# Mutating a minibinder against a DsrE family protein

Target, a DsrE family protein from a Euryarchaeota archaeon: MAKALFLILTGKENAARADLGLISASRSVERKRYDDLKVVFFGASEEYITELSGPALDAFKILYNAGAVDSACIAVAERLGKKEKLESMGIKLLPSGERIAHYVNDGYQVISF

Starting binder, 66 residues: SSAELEELRQLLRENPEFAEDFQEMAEEMLKSGGKFGSKDEQYSEAFQRKFFELAREFQEMLRRQQ

Here is the predicted structure of the unmutated complex.
């Protein structure tokens, strides 16, 4: 089976896409569709995930509790003023370009949302 | 918006394995009256209808490929 990096970019401007990313990632973890699954938040998603509720929040919790949430981008989090909030949620803030390259070099397939 | 739905159509065209997840999401969206992912955002009834139609379109596409 493949290893997957779910790269979630969109937020309020395309909430249905972001929601699908969270739902499909959580279902993929639950159903073991991949040998490994990691999620990186990079962009408008970094504010959006601070406002989650309902089924999307449930999906995020599944991912977090499974250890699937790798990081959100530190530079974007600073620009959005969400650094403290994301850290309080337990999300690591790292340079997303480096994290994406790490997973690609390690054989992960990237699926973007 | 129609641009949002077109991006979803393209994503599912490129990643058909998520069609079942998309349909489950559409069904949950209808049950919740459009409240799904954000405290401050509710999907409009018109968007919910188009979203569900898109889900049906992809399920039919997958059926025809088998």
């Amino acid at each position: 089976m493949a290893k997957a990096l779910f790269l979630i970019l969109t937020g309020k401007e395309n909430a249905a896409r972001a929601d699908l990313g969270l739902i499909s990632a959580s279902r993929s973890v639950e159903r073991k569709r991949y040998d490994d699954l990691k999620v990186v938040f990079f962009g408008a998603s970094e504010e959006y995930i601070t406002e989650l509720s309902g089924p999307a929040l449930d999906a995020f919790k599944i991912l977090y509790n499974a250890g699937a949430v790798d990081s959100a981008c530190i530079a974007v989090a600073e620009r959005l003023g969400k650094k403290e909030k994301l850290e309080s949620m337990g999300i690591k803030l790292l340079p997303s370009g480096e994290r994406i390259a790490h997973y690609v070099n390690d054989g992960y397939q990237v699926i973007s949302f | 918006s129609s641009a949002e739905l077109e991006e979803l159509r393209q994503l599912l065209r490129e990643n058909p394995e998520f069609a079942e997840d998309f349909q489950e999401m559409a069904e949950e969206m209808l049950k919740s009256g459009g409240k799904f992912g954000s405290k401050d955002e509710q999907y409009s009834e018109a968007f919910q209808r188009k979203f569900f139609e898109l889900a049906r379109e992809f399920q039919e596409m997958l059926r025809r490929q088998q």

The site combined a helical stretch of the target (Ala15 to Arg31), strand residues Phe6, Ile111 and Phe113, and the region from Tyr48 to Ala56. The binder met it with three helices and a loop. Each mutant was compared with the incumbent, the best design so far. All structures and effects on binding were computed, not measured.

## Glutamate in place of Phe18, lysine in place of Ser38

The model judged this mutant far less likely to bind and could not place it reliably. Phe18, in binder helix 2, had rested against target Phe6, Ser24, Ile111 and Phe113. A charge probably suited that largely nonpolar patch poorly, though the loop mutation may also have contributed.

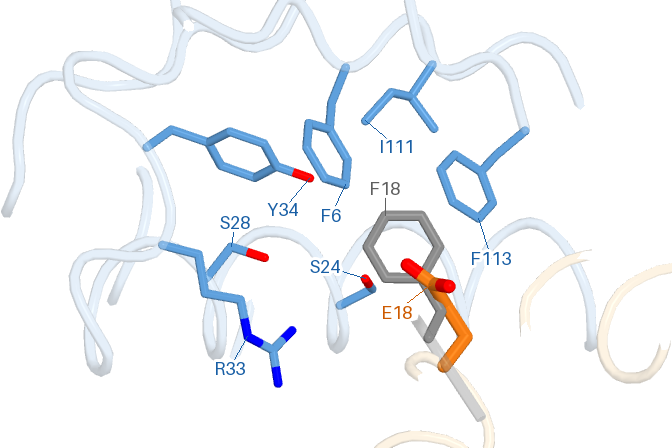
Glutamate in place of Phe18 near target Phe6, Ile111 and Phe113, with the old side chain gray, the new orange and the target blue. Each close-up shows one of several predicted models, with close polar atoms joined by dashes; the discussion ignores those that don't recur across predictions.

## Isoleucine in place of Phe36, aspartate in place of Ser38

Binding became less likely in the model. Binder Phe36 had covered target Asp19, Ile23, Pro55 and Ala56, whereas isoleucine reached only Asp19. Binder Asp38 lost serine's contact with target Tyr48, and the loop's backbone hydrogen bonds to target Glu51, Ser53 and Ala56 disappeared.

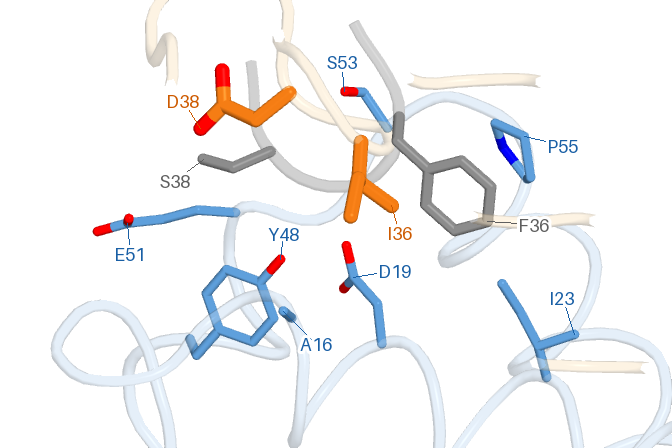
Isoleucine in place of Phe36 and aspartate in place of Ser38, near target Asp19, Ile23 and Tyr48.

## Tyrosine in place of Glu4, glutamine in place of Glu17

The predicted chance of binding hardly moved. In binder helix 1, Tyr4 traded contact with target Asn14 for packing against Ala15, Ala16 and Asp19, with a hydrogen bond to the last. Binder Leu11 lost target Phe113, perhaps offsetting this. Binder Glu17 had only grazed the target.

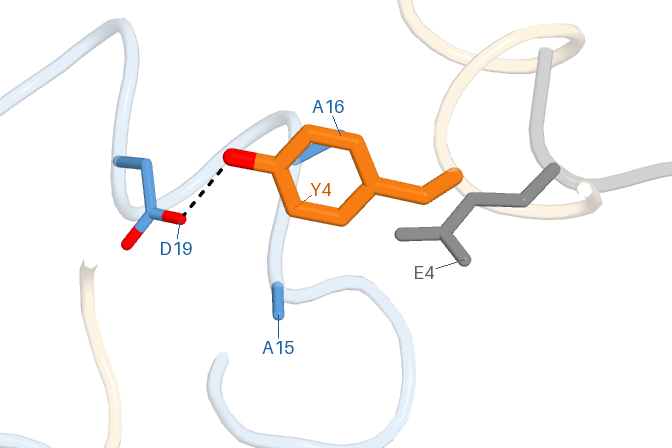
Tyrosine in place of Glu4 beside target Ala15, Ala16 and Asp19, with the old binder laid onto the new pose.

## Tryptophan in place of Met25, tyrosine in place of Phe51

This pair was far less likely to bind, by the model, and gave no dependable pose. Binder Met25 had lain against target Ala16, Asp19 and Leu20, and Phe51 in helix 3 also touched Ala16. Either larger side chain might have crowded that surface.

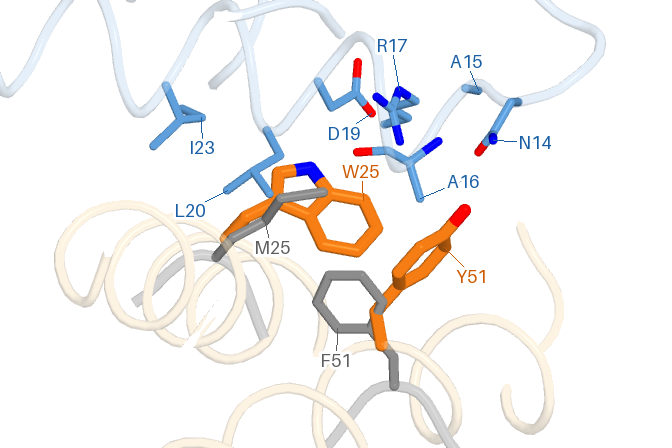
Tryptophan in place of Met25 and tyrosine in place of Phe51, laid onto the earlier pose near target Ala16 and Leu20.

## Aspartate in place of Asn15, asparagine in place of Asp40

Modelled binding became far less likely, with no trustworthy placement. Binder Asn15 had merely brushed target Ile111, and neutralizing binder Asp40 should have eased repulsion from target Glu51. The contacts did not explain the loss.

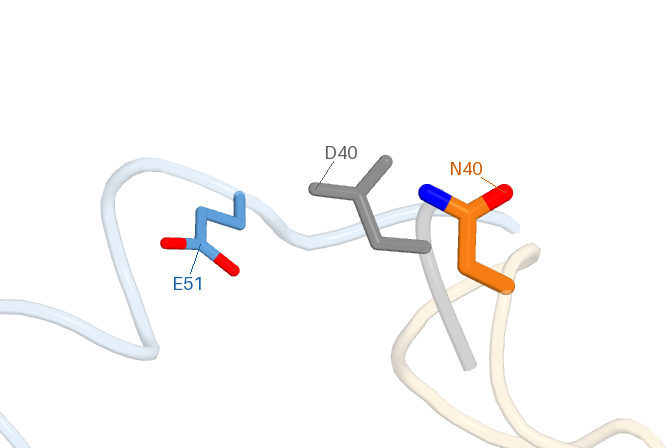
Asparagine in place of Asp40 beside target Glu51.

## Serine in place of Lys39, leucine in place of Phe51

The model found this mutant about as likely to bind as the incumbent. Binder Ser39 kept the hydrogen bonds to target Glu51 and Ser53, which used its backbone and needed no lysine. Binder Leu51 still touched target Ala16, although binder Phe47 no longer did.

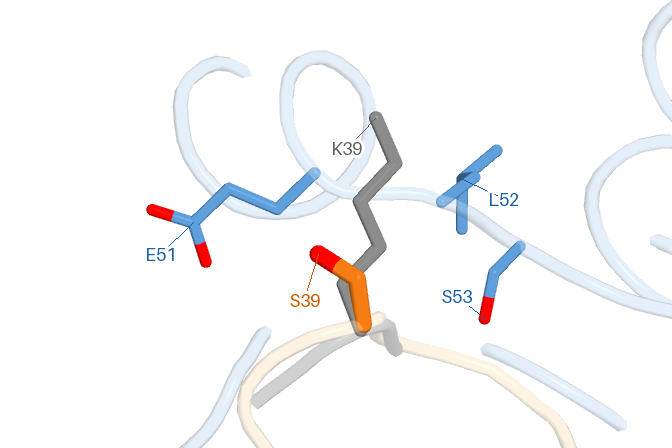
Serine in place of Lys39 beside target Glu51, Leu52 and Ser53.

## Glutamine in place of Leu11, tryptophan in place of Met25

Predicted odds of binding fell steeply, and the pose was unresolved. Binder Leu11 had packed against target Arg17 and Phe113, where a polar amide was a plausible mismatch. Its effect could not be separated from the tryptophan's.

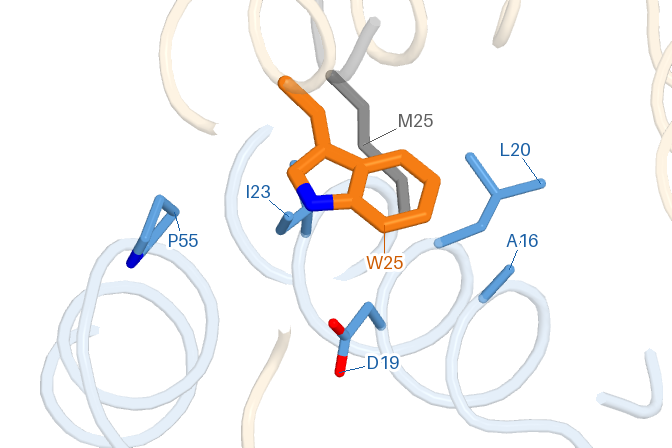
Tryptophan in place of Met25 near target Ala16, Leu20 and Ile23.

## Glutamine in place of Glu4, proline in place of Ser38

By the model, this mutant was far more likely to bind, and it became the incumbent with both mutations. Binder Gln4 stayed against target Asn14, its hydrogen bond moving from the backbone of Ala15 to that of Glu13. Binder Pro38 kept the contact with target Tyr48, and the backbones of Pro38 and Gly37 gained hydrogen bonds to target Ser53. Binder Asp40 no longer sat near target Glu51. Proline may have stiffened the loop in a useful shape, though neither mutation was tested alone.

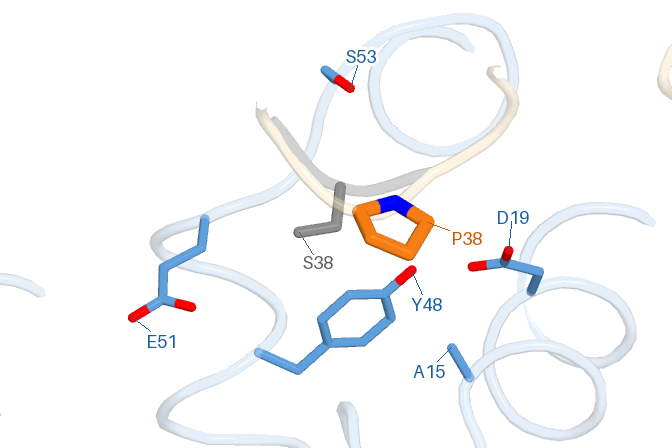
Proline in place of Ser38 near target Tyr48, Glu51 and Ser53.

## Aspartate in place of Glu14, alanine in place of Pro38

The mutant was less likely to bind in the model. Binder position 14 made no lasting target contact in either form, so suspicion fell on Ala38. It still touched target Tyr48 but lacked proline's rigid ring and its backbone bond to target Ser53.

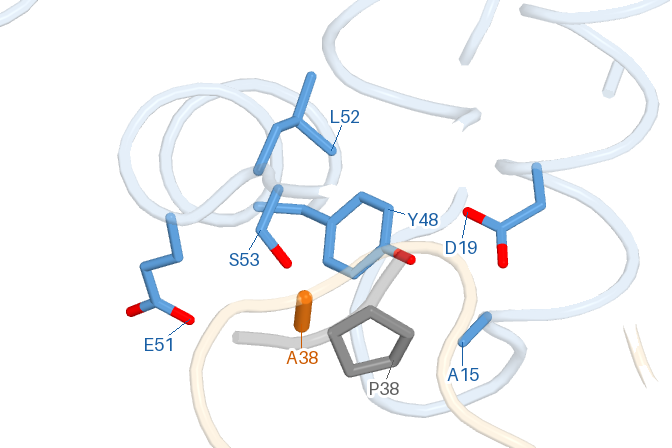
Alanine in place of Pro38 near target Tyr48 and Ser53.

## Histidine in place of Phe36, leucine in place of Phe47

The computed likelihood of binding dropped sharply. Binder His36 held none of phenylalanine's contacts, and Leu47 in helix 3 lost target Ala16. Histidine's smaller, polar ring was probably a poor partner for target Ile23 and Pro55, but both mutations removed packing.

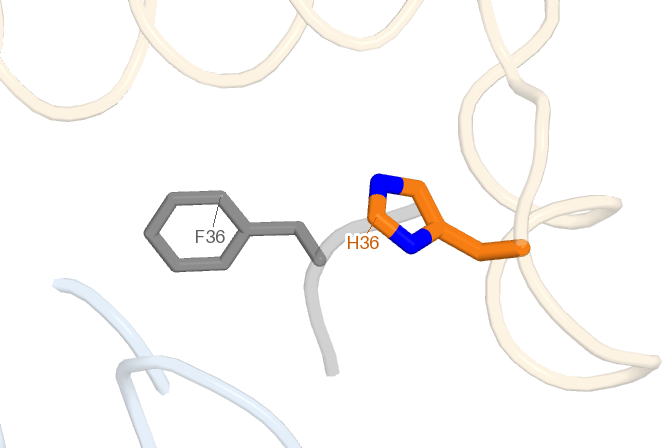
Histidine in place of Phe36, with the old binder laid onto the new pose and no target residue close enough to draw.

## Threonine in place of Phe18, glycine in place of Glu24

The model rated binding far less likely. Binder Thr18 only skimmed target Ser24, leaving the nonpolar strand patch. Binder Gly24 forfeited salt bridges to target Arg27 and Arg31 and may have loosened helix 2. New bridges from binder Glu20 and Asp21 to Arg27 evidently did not compensate.

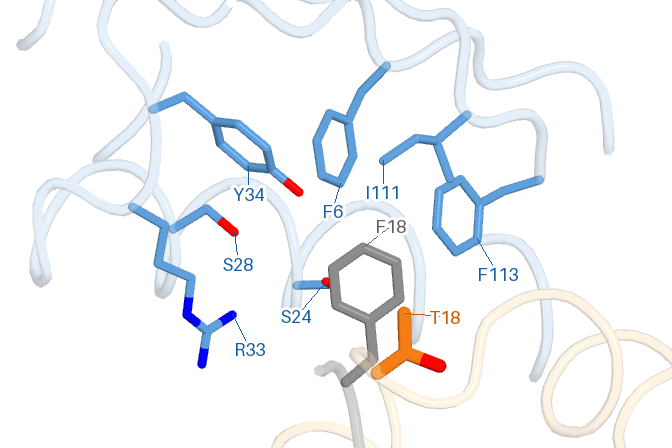
Threonine in place of Phe18 near target Phe6, Ser24, Ile111 and Phe113.

## Alanine in place of Glu7, leucine in place of Phe36

Here the predicted prospects of binding were far poorer. Binder Ala7 lost glutamate's hydrogen bond to target Asn14. Binder Leu36 kept target Asp19, Pro55 and the backbone bond to Ala56, but no longer packed against Ile23 or Ala56. With the isoleucine and histidine mutants, this suggested that the spot favored a broad, nonpolar ring.

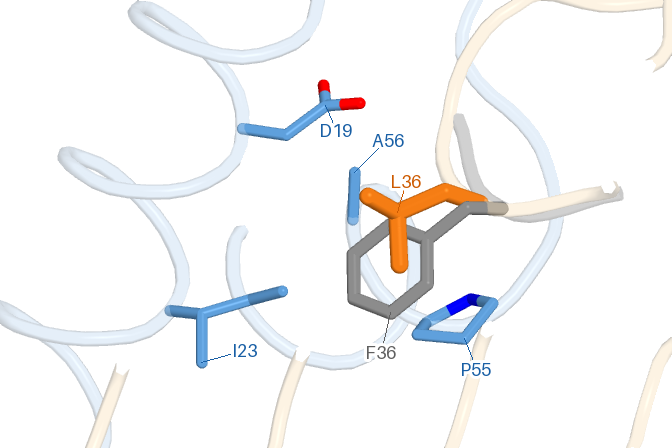
Leucine in place of Phe36 among target Asp19, Ile23, Pro55 and Ala56.

## Valine in place of Asn15, glutamine in place of Gly37

This mutant was far less likely to bind, by the model, and its position was uncertain. Binder Gly37 had hydrogen-bonded to target Ser53, perhaps in a conformation that a side chain would hinder. Both mutants replacing binder Asn15 fared badly, however, so that loop residue may have supported the fold.

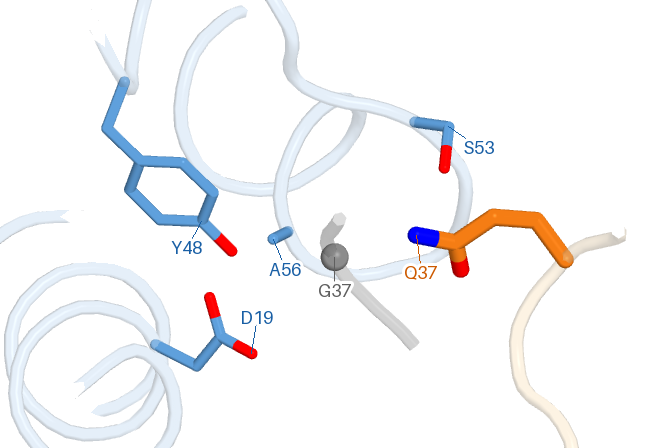
Glutamine in place of Gly37, laid onto the earlier pose near target Asp19, Tyr48, Ser53 and Ala56.

## Tyrosine in place of Glu24, alanine in place of Pro38

The chance of binding declined in the model. Binder Tyr24 packed against target Ile23 and Arg27 but gave up the arginine salt bridges. Binder Ala38 again lacked the bond to target Ser53, leaving tyrosine's own effect unclear.

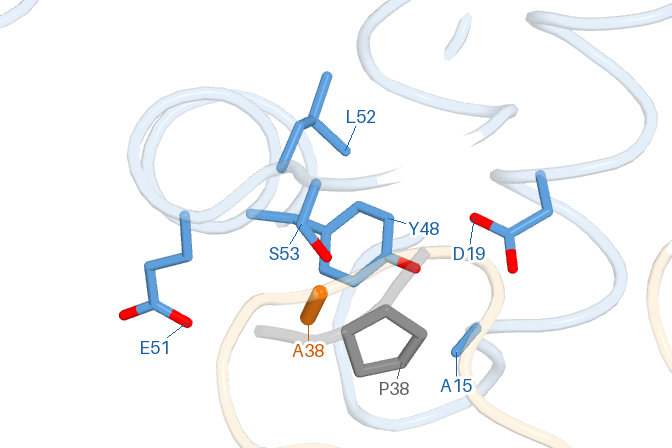
Alanine in place of Pro38 beside target Tyr48, Glu51 and Ser53.

## Threonine in place of Glu20, tryptophan in place of Met25

Binding was predicted to be far less likely. Binder Thr20 lost a salt bridge to target Arg31. Binder Trp25 added target Ile23 and Pro55 to methionine's contacts, but binder Phe22 lost target Leu20 and binder Glu28 lost Pro55. Every mutant carrying Trp25 did badly, suggesting that its bulk displaced its neighbors.

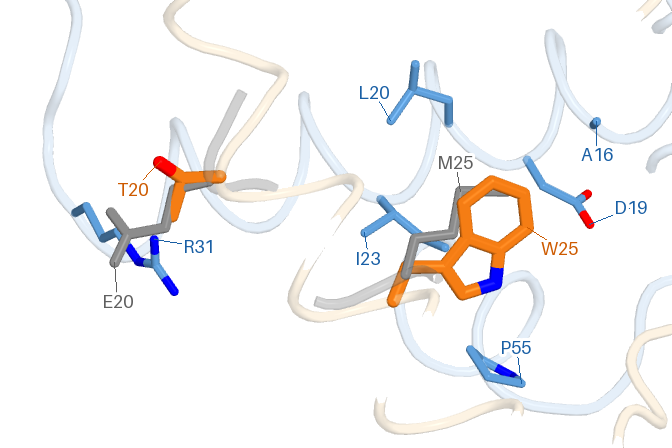
Threonine in place of Glu20 and tryptophan in place of Met25, near target Leu20, Ile23, Arg31 and Pro55.

## Leucine in place of Phe22, valine in place of Glu41

The model found this mutant more likely to bind, making it the incumbent. Leu22, in binder helix 2, kept the contact with target Leu20. Binder Val41 exchanged a salt bridge with target Lys12 for packing against it. Binder Pro38 now also touched target Glu51 and Leu52, while binder Lys39 lost its backbone bond to Glu51 and rested against target Ser53. Closer loop packing may explain the gain, which neither mutation could claim alone.

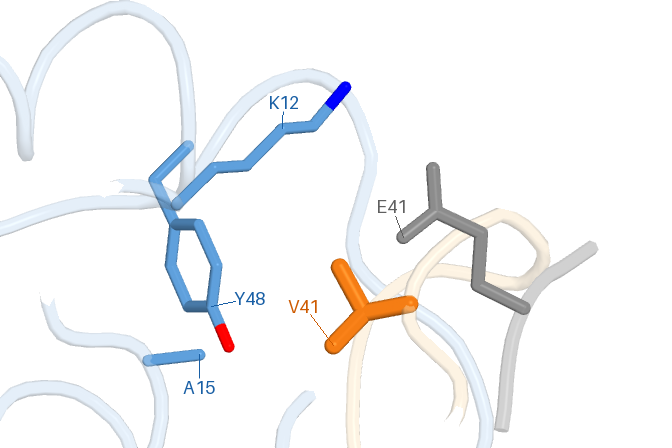
Valine in place of Glu41 near target Lys12, Ala15 and Tyr48.

## The resulting design

That last mutant was the best overall, carrying Gln4, Leu22, Pro38 and Val41. It had a confidently predicted interface and was far more likely to bind than the starting design, by the model.

Final binder: SSAQLEELRQLLRENPEFAEDLQEMAEEMLKSGGKFGPKDVQYSEAFQRKFFELAREFQEMLRRQQ

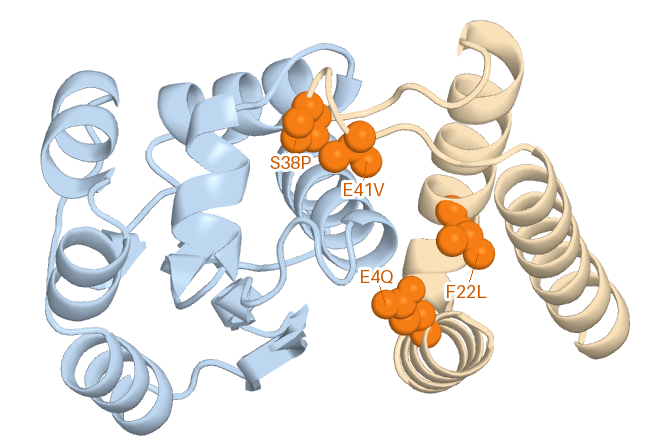
The final complex, with the target pale blue, the binder pale orange and side chains that differ from the start as orange spheres.

## What this target wants

Since mutations came in pairs, preferences at single positions were inferences. The predictions favored phenylalanine at binder 18, against target Phe6, Ile111 and Phe113, and at binder 36, against target Ile23 and Pro55. Between these anchors, they favored flexible Met25 and nonpolar position 22 over target Leu20, with acidic binder residues 20, 21 and 24 facing target Arg27, Arg31 and Arg33.

In the binder loop, they favored Gly37 and Pro38 beside target Tyr48 and Ser53, with Val41 against target Lys12. Binder Tyr43, never mutated, retained hydrogen bonds to target Ala15, Ala16 and Asp19. Binder positions 4, 17, 39 and 51 tolerated some change.

The predictions argued against smaller or polar replacements for either anchor, tryptophan at binder 25, removing the acids of helix 2 and, less certainly, replacing binder Leu11, Asn15 or Phe47.